A small β-sheet domain poses a mixed problem for a binder: greasy side chains lie beside charged ones, and turns leave backbone groups exposed, so a partner must cover the nonpolar surface without stranding the polar atoms around it. The target here was a secretion system C-terminal sorting domain-containing protein from a Flavobacteriales bacterium, possibly just one domain of it, and the binder was a nanobody. All structures and outcomes below were predicted by a model, and experiments might show different effects on binding.

Target sequence: MIIQPTMLNTSSAIEIQIQENSGTMVIKYNPQTDRTIYDLCDLNGRVIQTGPIHQEETVLDISSLSARKYVMLIVDGDRVISQRVTLAA

Starting nanobody, numbered sequentially rather than by an antibody scheme: QVQLVESGGGLVQSGDSLRLSCTASGRGFIYLIMGWYRQAPGKRRELVADIRLYGRTRYADSVKGRFTISRDNTKDTVYLQMNSLKPEDTAVYYCNALDLLTLPNYWGKGTQVTVSS

Backbone model:
Amino acid sequence: MIIQPTMLNTSSAIEIQIQENSGTMVIKYNPQTDRTIYDLCDLNGRVIQTGPIHQEETVLDISSLSARKYVMLIVDGDRVISQRVTLAA
Amino acid sequence: QVQLVESGGGLVQSGDSLRLSCTASGRGFIYLIMGWYRQAPGKRRELVADIRLYGRTRYADSVKGRFTISRDNTKDTVYLQMNSLKPEDTAVYYCNALDLLTLPNYWGKGTQVTVSS
Repeated sequence: MIIQPTMLNTSSAIEIQIQENSGTMVIKYNPQTDRTIYDLCDLNGRVIQTGPIHQEETVLDISSLSARKYVMLIVDGDRVISQRVTLAA
Repeated sequence: QVQLVESGGGLVQSGDSLRLSCTASGRGFIYLIMGWYRQAPGKRRELVADIRLYGRTRYADSVKGRFTISRDNTKDTVYLQMNSLKPEDTAVYYCNALDLLTLPNYWGKGTQVTVSS
């Protein structure tokens, strides 16, 4: 089954693209500070992956992640941006 | 419906301490982030501190070393211990919570903190 990404942008100019064939996720977000990070969290709030955001596009390796729902959290100075991310099987 | 109820504000003297509490009531959500913002007259609302579900914290530079945020996930309550208070800390302090599943931010109605010199 070809897995289609599901994105819900509820609060900001963030876009998440999932490339299931290559096992990657692209976060499109322009950081406003030099200390911006992302947290990819499971639905228990545990941080599964985290890293810096230095530029408009950040590429994550998600090949080891289970098919389920996650929350992407971006922390950028005073801003907190969140979006649901679904990895389909 | 989720309601955030702040408590612990008041009038104190410079150098004093206060402890703010905020409890989320209503449906039993999991709050990925709980925290505190403040707004002084004529200023925009600014982050004071927040705390993620598993303990990672953030602080505004102006409060680092003086304020400590903590949370009790069994009670959906976040605390702000404010030590060495200064007149510049005078503001309405607002509780904020980000629900893990629905993702809207919830805001409390605020509690006044006034620090006299």

At the outset, the nanobody's CDR1 residues L32 and I33 lay against a nonpolar patch that included target L73 and V80. In CDR2, R52 and R56 formed salt bridges with target D39, while L53 and Y54 rested on the loop around target G45. CDR3 reached from target L43 to R84. Each candidate was made from the working design, the best so far, and compared with it.

The first candidate, L101→G in CDR3, outperformed the starting design in silico. Leucine had hydrogen-bonded to target R84 through its backbone, and glycine did the same. Elsewhere, framework L47 gained a backbone hydrogen bond to target D78, and framework D61 a salt bridge with target R35, although the binder's K64 also came near that like charge. Glycine's flexibility may have let the nanobody settle differently. The mutation was kept.

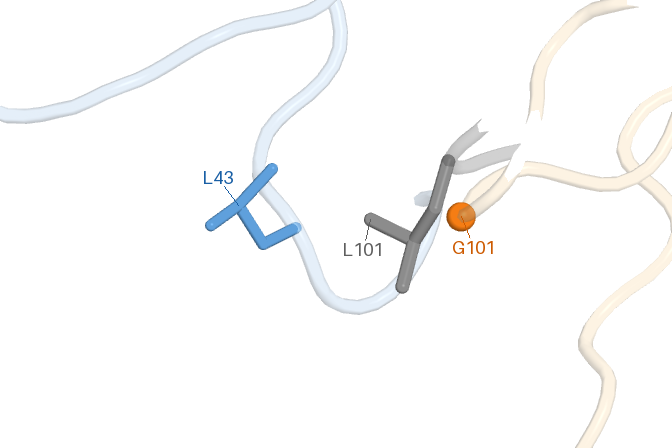
L101→G near target L43, with the old side chain in gray, the new one in orange and target residues in blue. Dashes in these pictures mark polar contacts in a single prediction; the discussion ignores those that don't recur across predictions.

R58→T, in CDR2, was predicted to weaken binding greatly. Arginine had lain against target V75 and hydrogen-bonded to the backbone of G77; with threonine, the model could not place the nanobody reliably. A short, branched side chain probably lacked the reach to do both jobs.

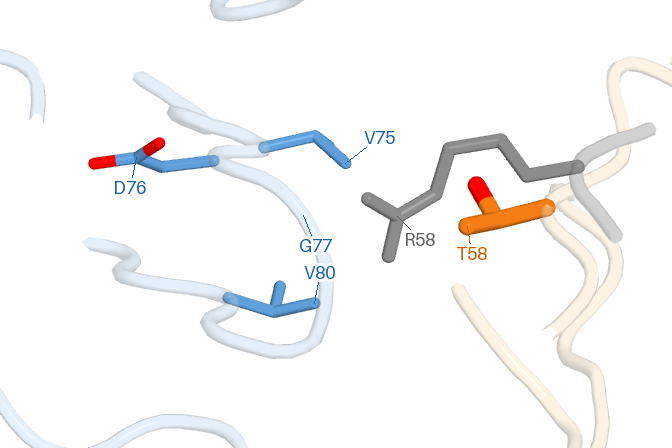
R58→T with target V75, D76, G77 and V80.

With D50→W, also in CDR2, the nanobody was far less likely to bind, by the model. Aspartate had only grazed target V80, and the mutant had no dependable docked structure. A bulky nonpolar group may have been hard to accommodate there, although so light a contact said little about the aspartate's role.

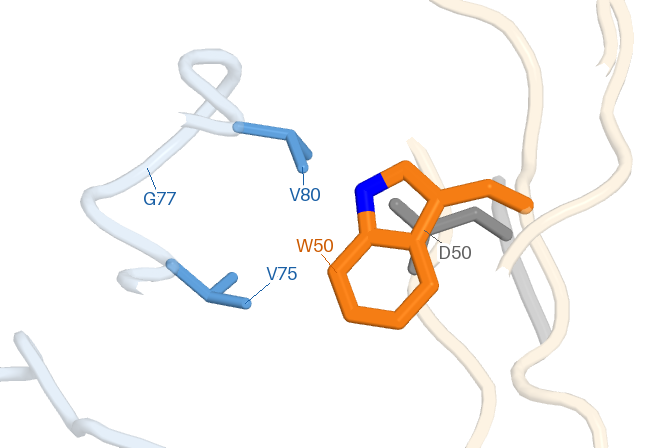
D50→W with target V75, G77 and V80.

A candidate combining F29→D and I33→R in CDR1 with N105→P in CDR3 underperformed in silico. Position 29 had no persistent target contact in either form. R33 lay on target L73 and V75, where isoleucine had lain on V80, and P105 pressed on V80, which asparagine had only brushed. The nanobody shifted, and its Y37 and L47 lost hold of target D78 as other contacts formed. Placing a charge on a nonpolar patch may have been costly, but no single mutation could be blamed.

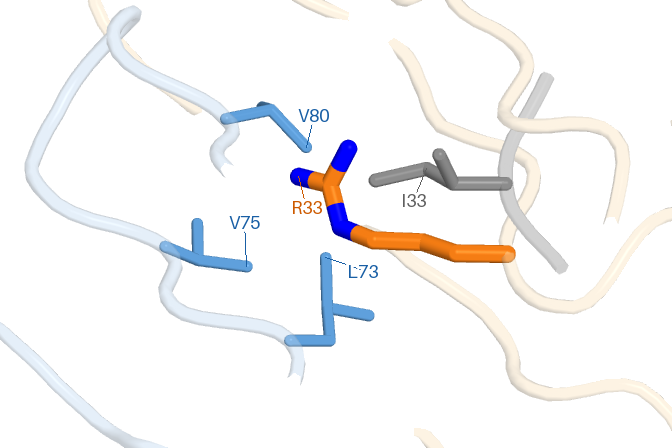
I33→R with target L73, V75 and V80.

P104→I, in CDR3, was predicted to strengthen binding. Neither residue touched the target consistently, so the contacts offered no explanation; releasing proline's constraint on the loop backbone was one possibility. I104 joined G101 in the working design.

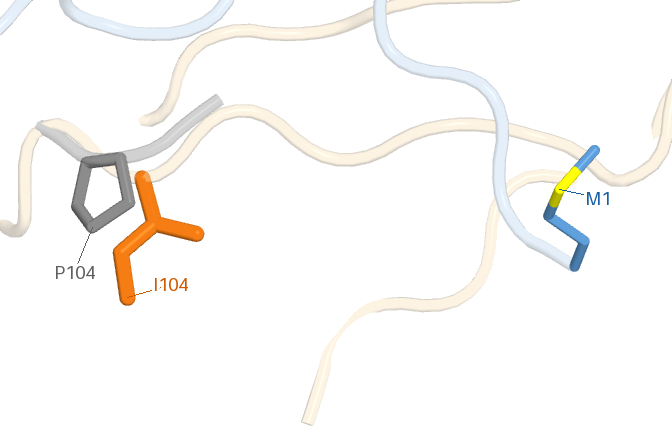
P104→I near target M1.

The CDR2 mutation R52→L underperformed badly in silico. Arginine had paired with target D39 while also lying against L73, and the leucine variant could not be docked with confidence. Leucine offered hydrocarbon but no charge, which suggested that this boundary between acidic and greasy surface called for both.

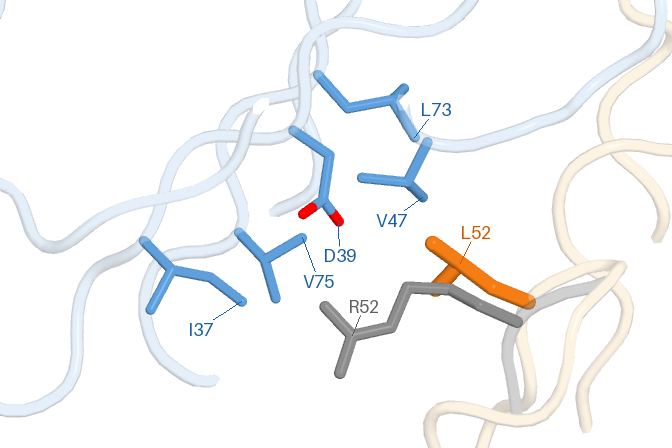
R52→L with target I37, D39, V47, L73 and V75.

Together, D50→L and Y54→W in CDR2 and L100→M in CDR3 made the nanobody much less likely to bind, by the model. Besides the light touch of D50, the residues replaced had covered a target loop: Y54 hydrogen-bonded to the N44 backbone and lay on G45 and R46, while L100 met L43, N44 and the nearby strand's V71. No reliable arrangement emerged, and this candidate alone could not show which change was responsible.

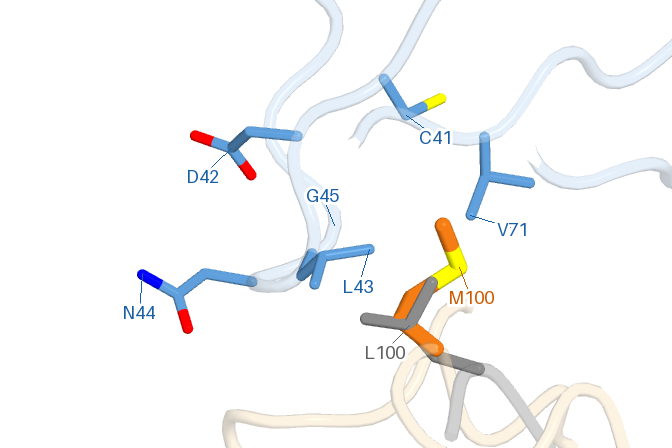
L100→M with target C41, D42, L43, N44, G45 and V71.

N105→D left predicted binding about the same. In this working design, the CDR3 asparagine skimmed target T6, and aspartate instead skimmed Q4 and P5. Such a peripheral position seemed indifferent to the added charge, and N105 stayed.

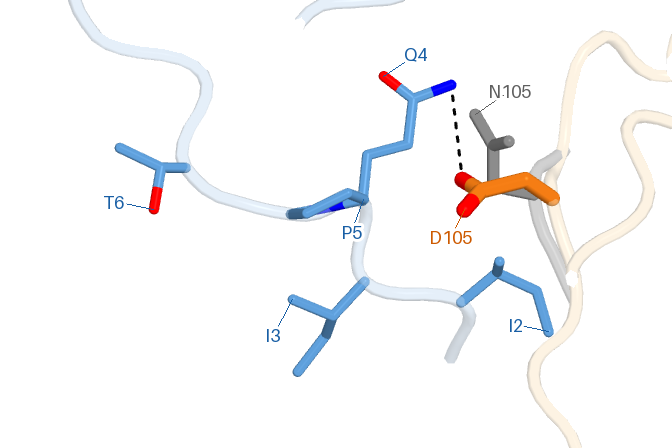
N105→D with target I2, I3, Q4, P5 and T6.

D50→L on its own was predicted to weaken binding sharply. The aspartate's faint contact with target V80 again gave way to a complex the model could not settle. This mutation was therefore enough to account for the poor showing of the triple mutant that contained it, leaving Y54→W and L100→M unjudged.

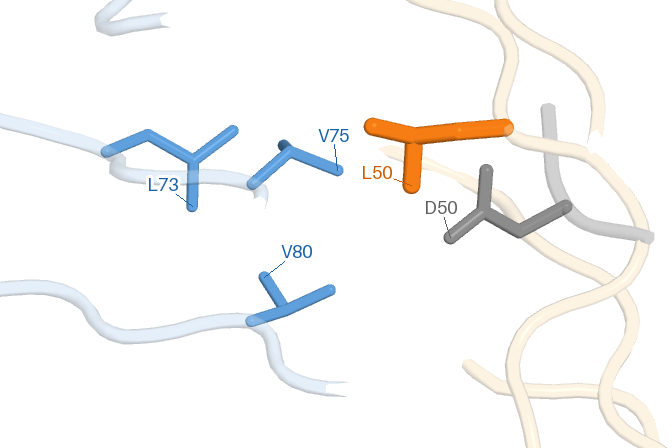
D50→L with target L73, V75 and V80.

The R58→N candidate was less likely to bind, by the model. Asparagine preserved the hydrogen bond to the target G77 backbone but no longer covered V75, and the binder's L47 lost its backbone bond to target D78. The polar tip thus appeared to be only part of what arginine supplied; its long aliphatic stem probably mattered too.

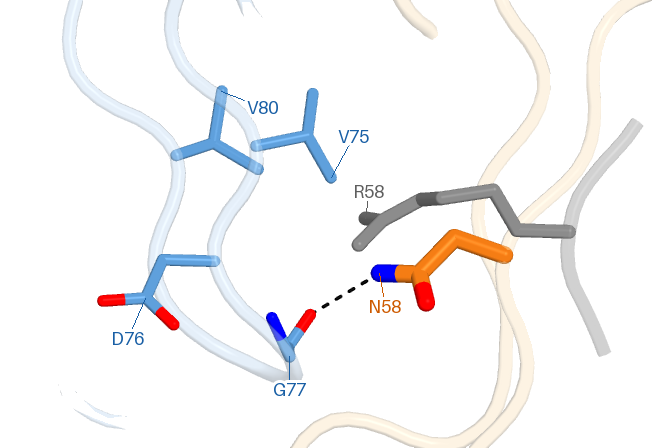
R58→N with target V75, D76, G77 and V80.

T102→D, in CDR3, performed on a par with the working design in silico. Threonine now made only glancing contact with target R84, and aspartate did no more, forming no salt bridge despite the opposite charges. The binder's I30 picked up contact with target N44, but the mutation was not adopted.

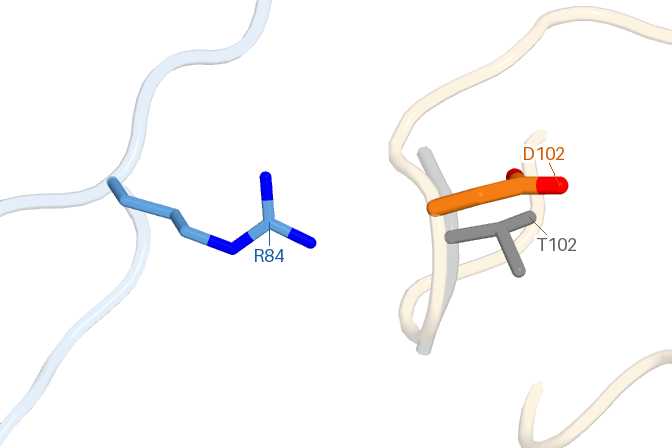
T102→D with target R84.

At the same position, T102→Y was predicted to weaken binding. Tyrosine, like threonine, scarcely reached target R84, so the contacts did not explain the decline. The loop may simply have accommodated small side chains more easily than a ring.

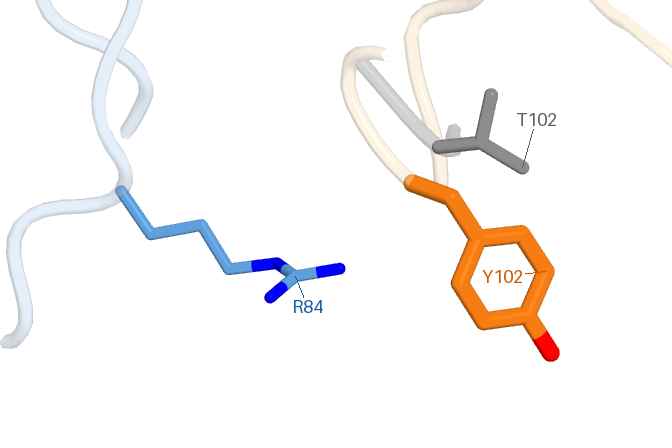
T102→Y with target R84.

The combination of F29→D in CDR1 with L53→I and Y54→W in CDR2 was more likely to bind, by the model. Position 29 remained without a lasting contact, and I53 sat on target G45 as leucine had. W54 still covered target G45 and R46, but hydrogen-bonded to the backbone of G45 rather than N44, while the binder's I30 came to rest on N44. Glycine leaves the backbone open to a flat ring, which may have suited the broad indole, though the gain could not be assigned to one mutation. All three were carried forward.

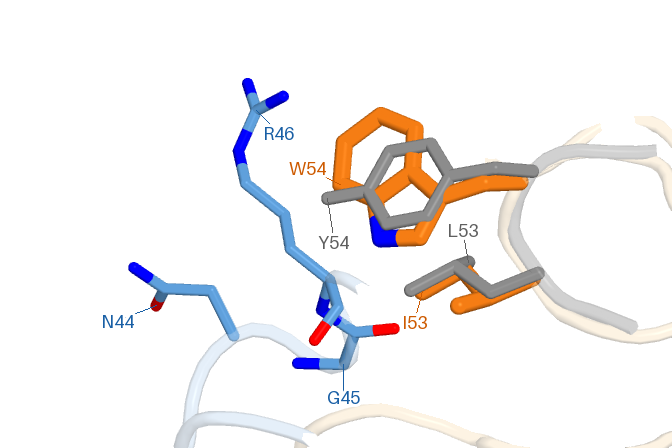
Y54→W and L53→I with target N44, G45 and R46.

Made in this new background, D50→L underperformed by a wide margin in silico. This time a structure was obtained, with leucine just brushing target V75 and V80. The binder's R52 left target L73, and its R58 traded the backbone of target G77 for that of R35, while W107 met target M7. This suggested that D50 helped position the neighboring arginines, a service that neither leucine nor tryptophan could provide.

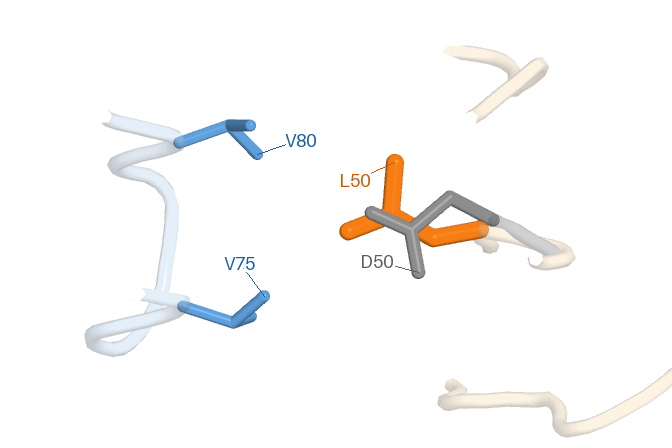
D50→L with target V75 and V80.

Predicted binding weakened greatly with I33→F. Both CDR1 side chains lay against target V80. The binder's W54 gained a hydrogen bond to the target N44 backbone, but its D61 lost the salt bridge to target R35. The larger ring may have nudged the partners out of register, although these modest changes hardly explained so large a drop.

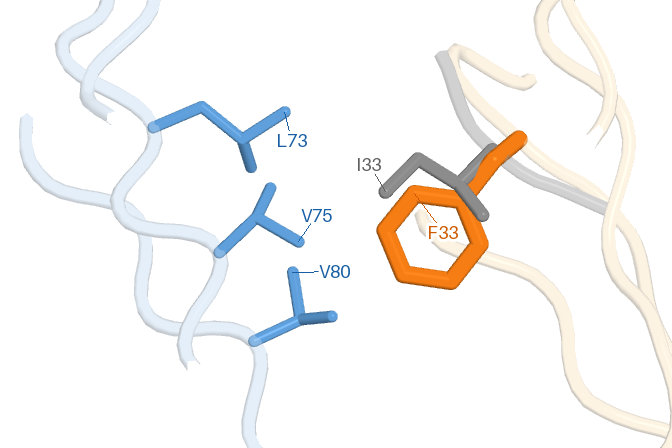
I33→F with target L73, V75 and V80.

R58→N, repeated in the updated working design, was far less likely to bind, by the model. As before, the bond to target G77 survived, while the cover over V75 and the backbone bond from binder L47 to target D78 disappeared. The binder's R52 moved onto target V75 and its R56 onto I37, apparently without making up the loss.

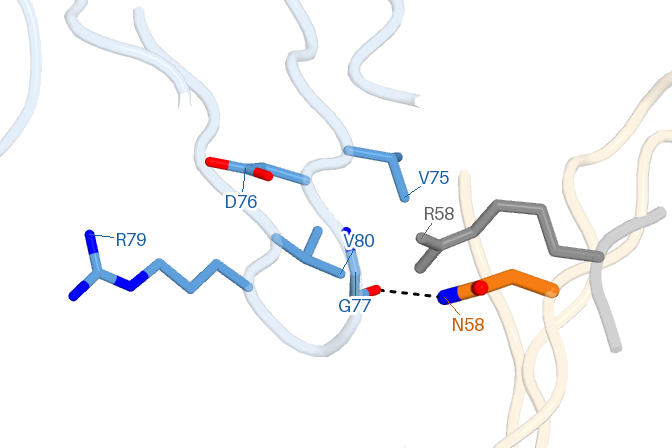
R58→N with target V75, D76, G77, R79 and V80.

The best design overall carried F29→D, L53→I, Y54→W, L101→G and P104→I. It far outperformed the starting nanobody in silico, although its modelled interface was only moderately confident.

Final nanobody: QVQLVESGGGLVQSGDSLRLSCTASGRGDIYLIMGWYRQAPGKRRELVADIRIWGRTRYADSVKGRFTISRDNTKDTVYLQMNSLKPEDTAVYYCNALDLGTLINYWGKGTQVTVSS

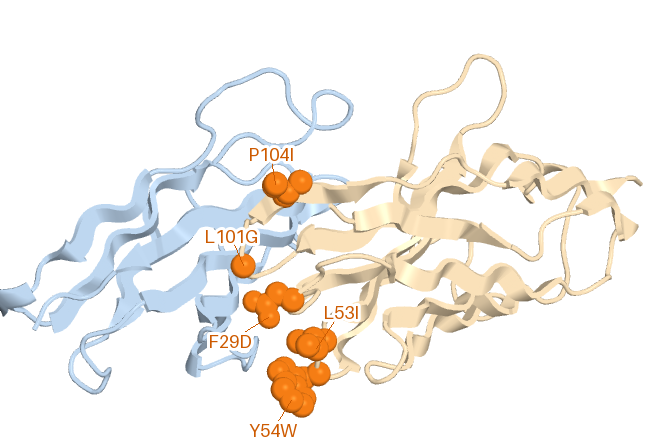
The whole final complex, with the target in pale blue, the nanobody in pale orange and side chains that differ from the start as orange spheres.

For this target, the predictions favored side chains that could serve polar and nonpolar neighbors at once: arginine at binder position 52, spanning target D39 and L73, and at 58, spanning V75 and the G77 backbone. They also favored aspartate at 50, despite its slight contact, and a compact aliphatic residue at 33 against target V80. The best combination placed I53 and W54 over target G45, with glycine at 101, whose backbone bound target R84, and isoleucine in place of proline at 104. The binder's L32, L100 and L103 supplied further nonpolar cover, its R56 and D61 paired with target D39 and R35, and its Y37 and L47 held target D78, though none was tested alone. Positions 102 and 105 tolerated aspartate without benefit. The changes to avoid, by the model, were shorter, uncharged residues at 52 or 58, hydrophobic replacements at 50, and aromatic bulk at 33 or 102.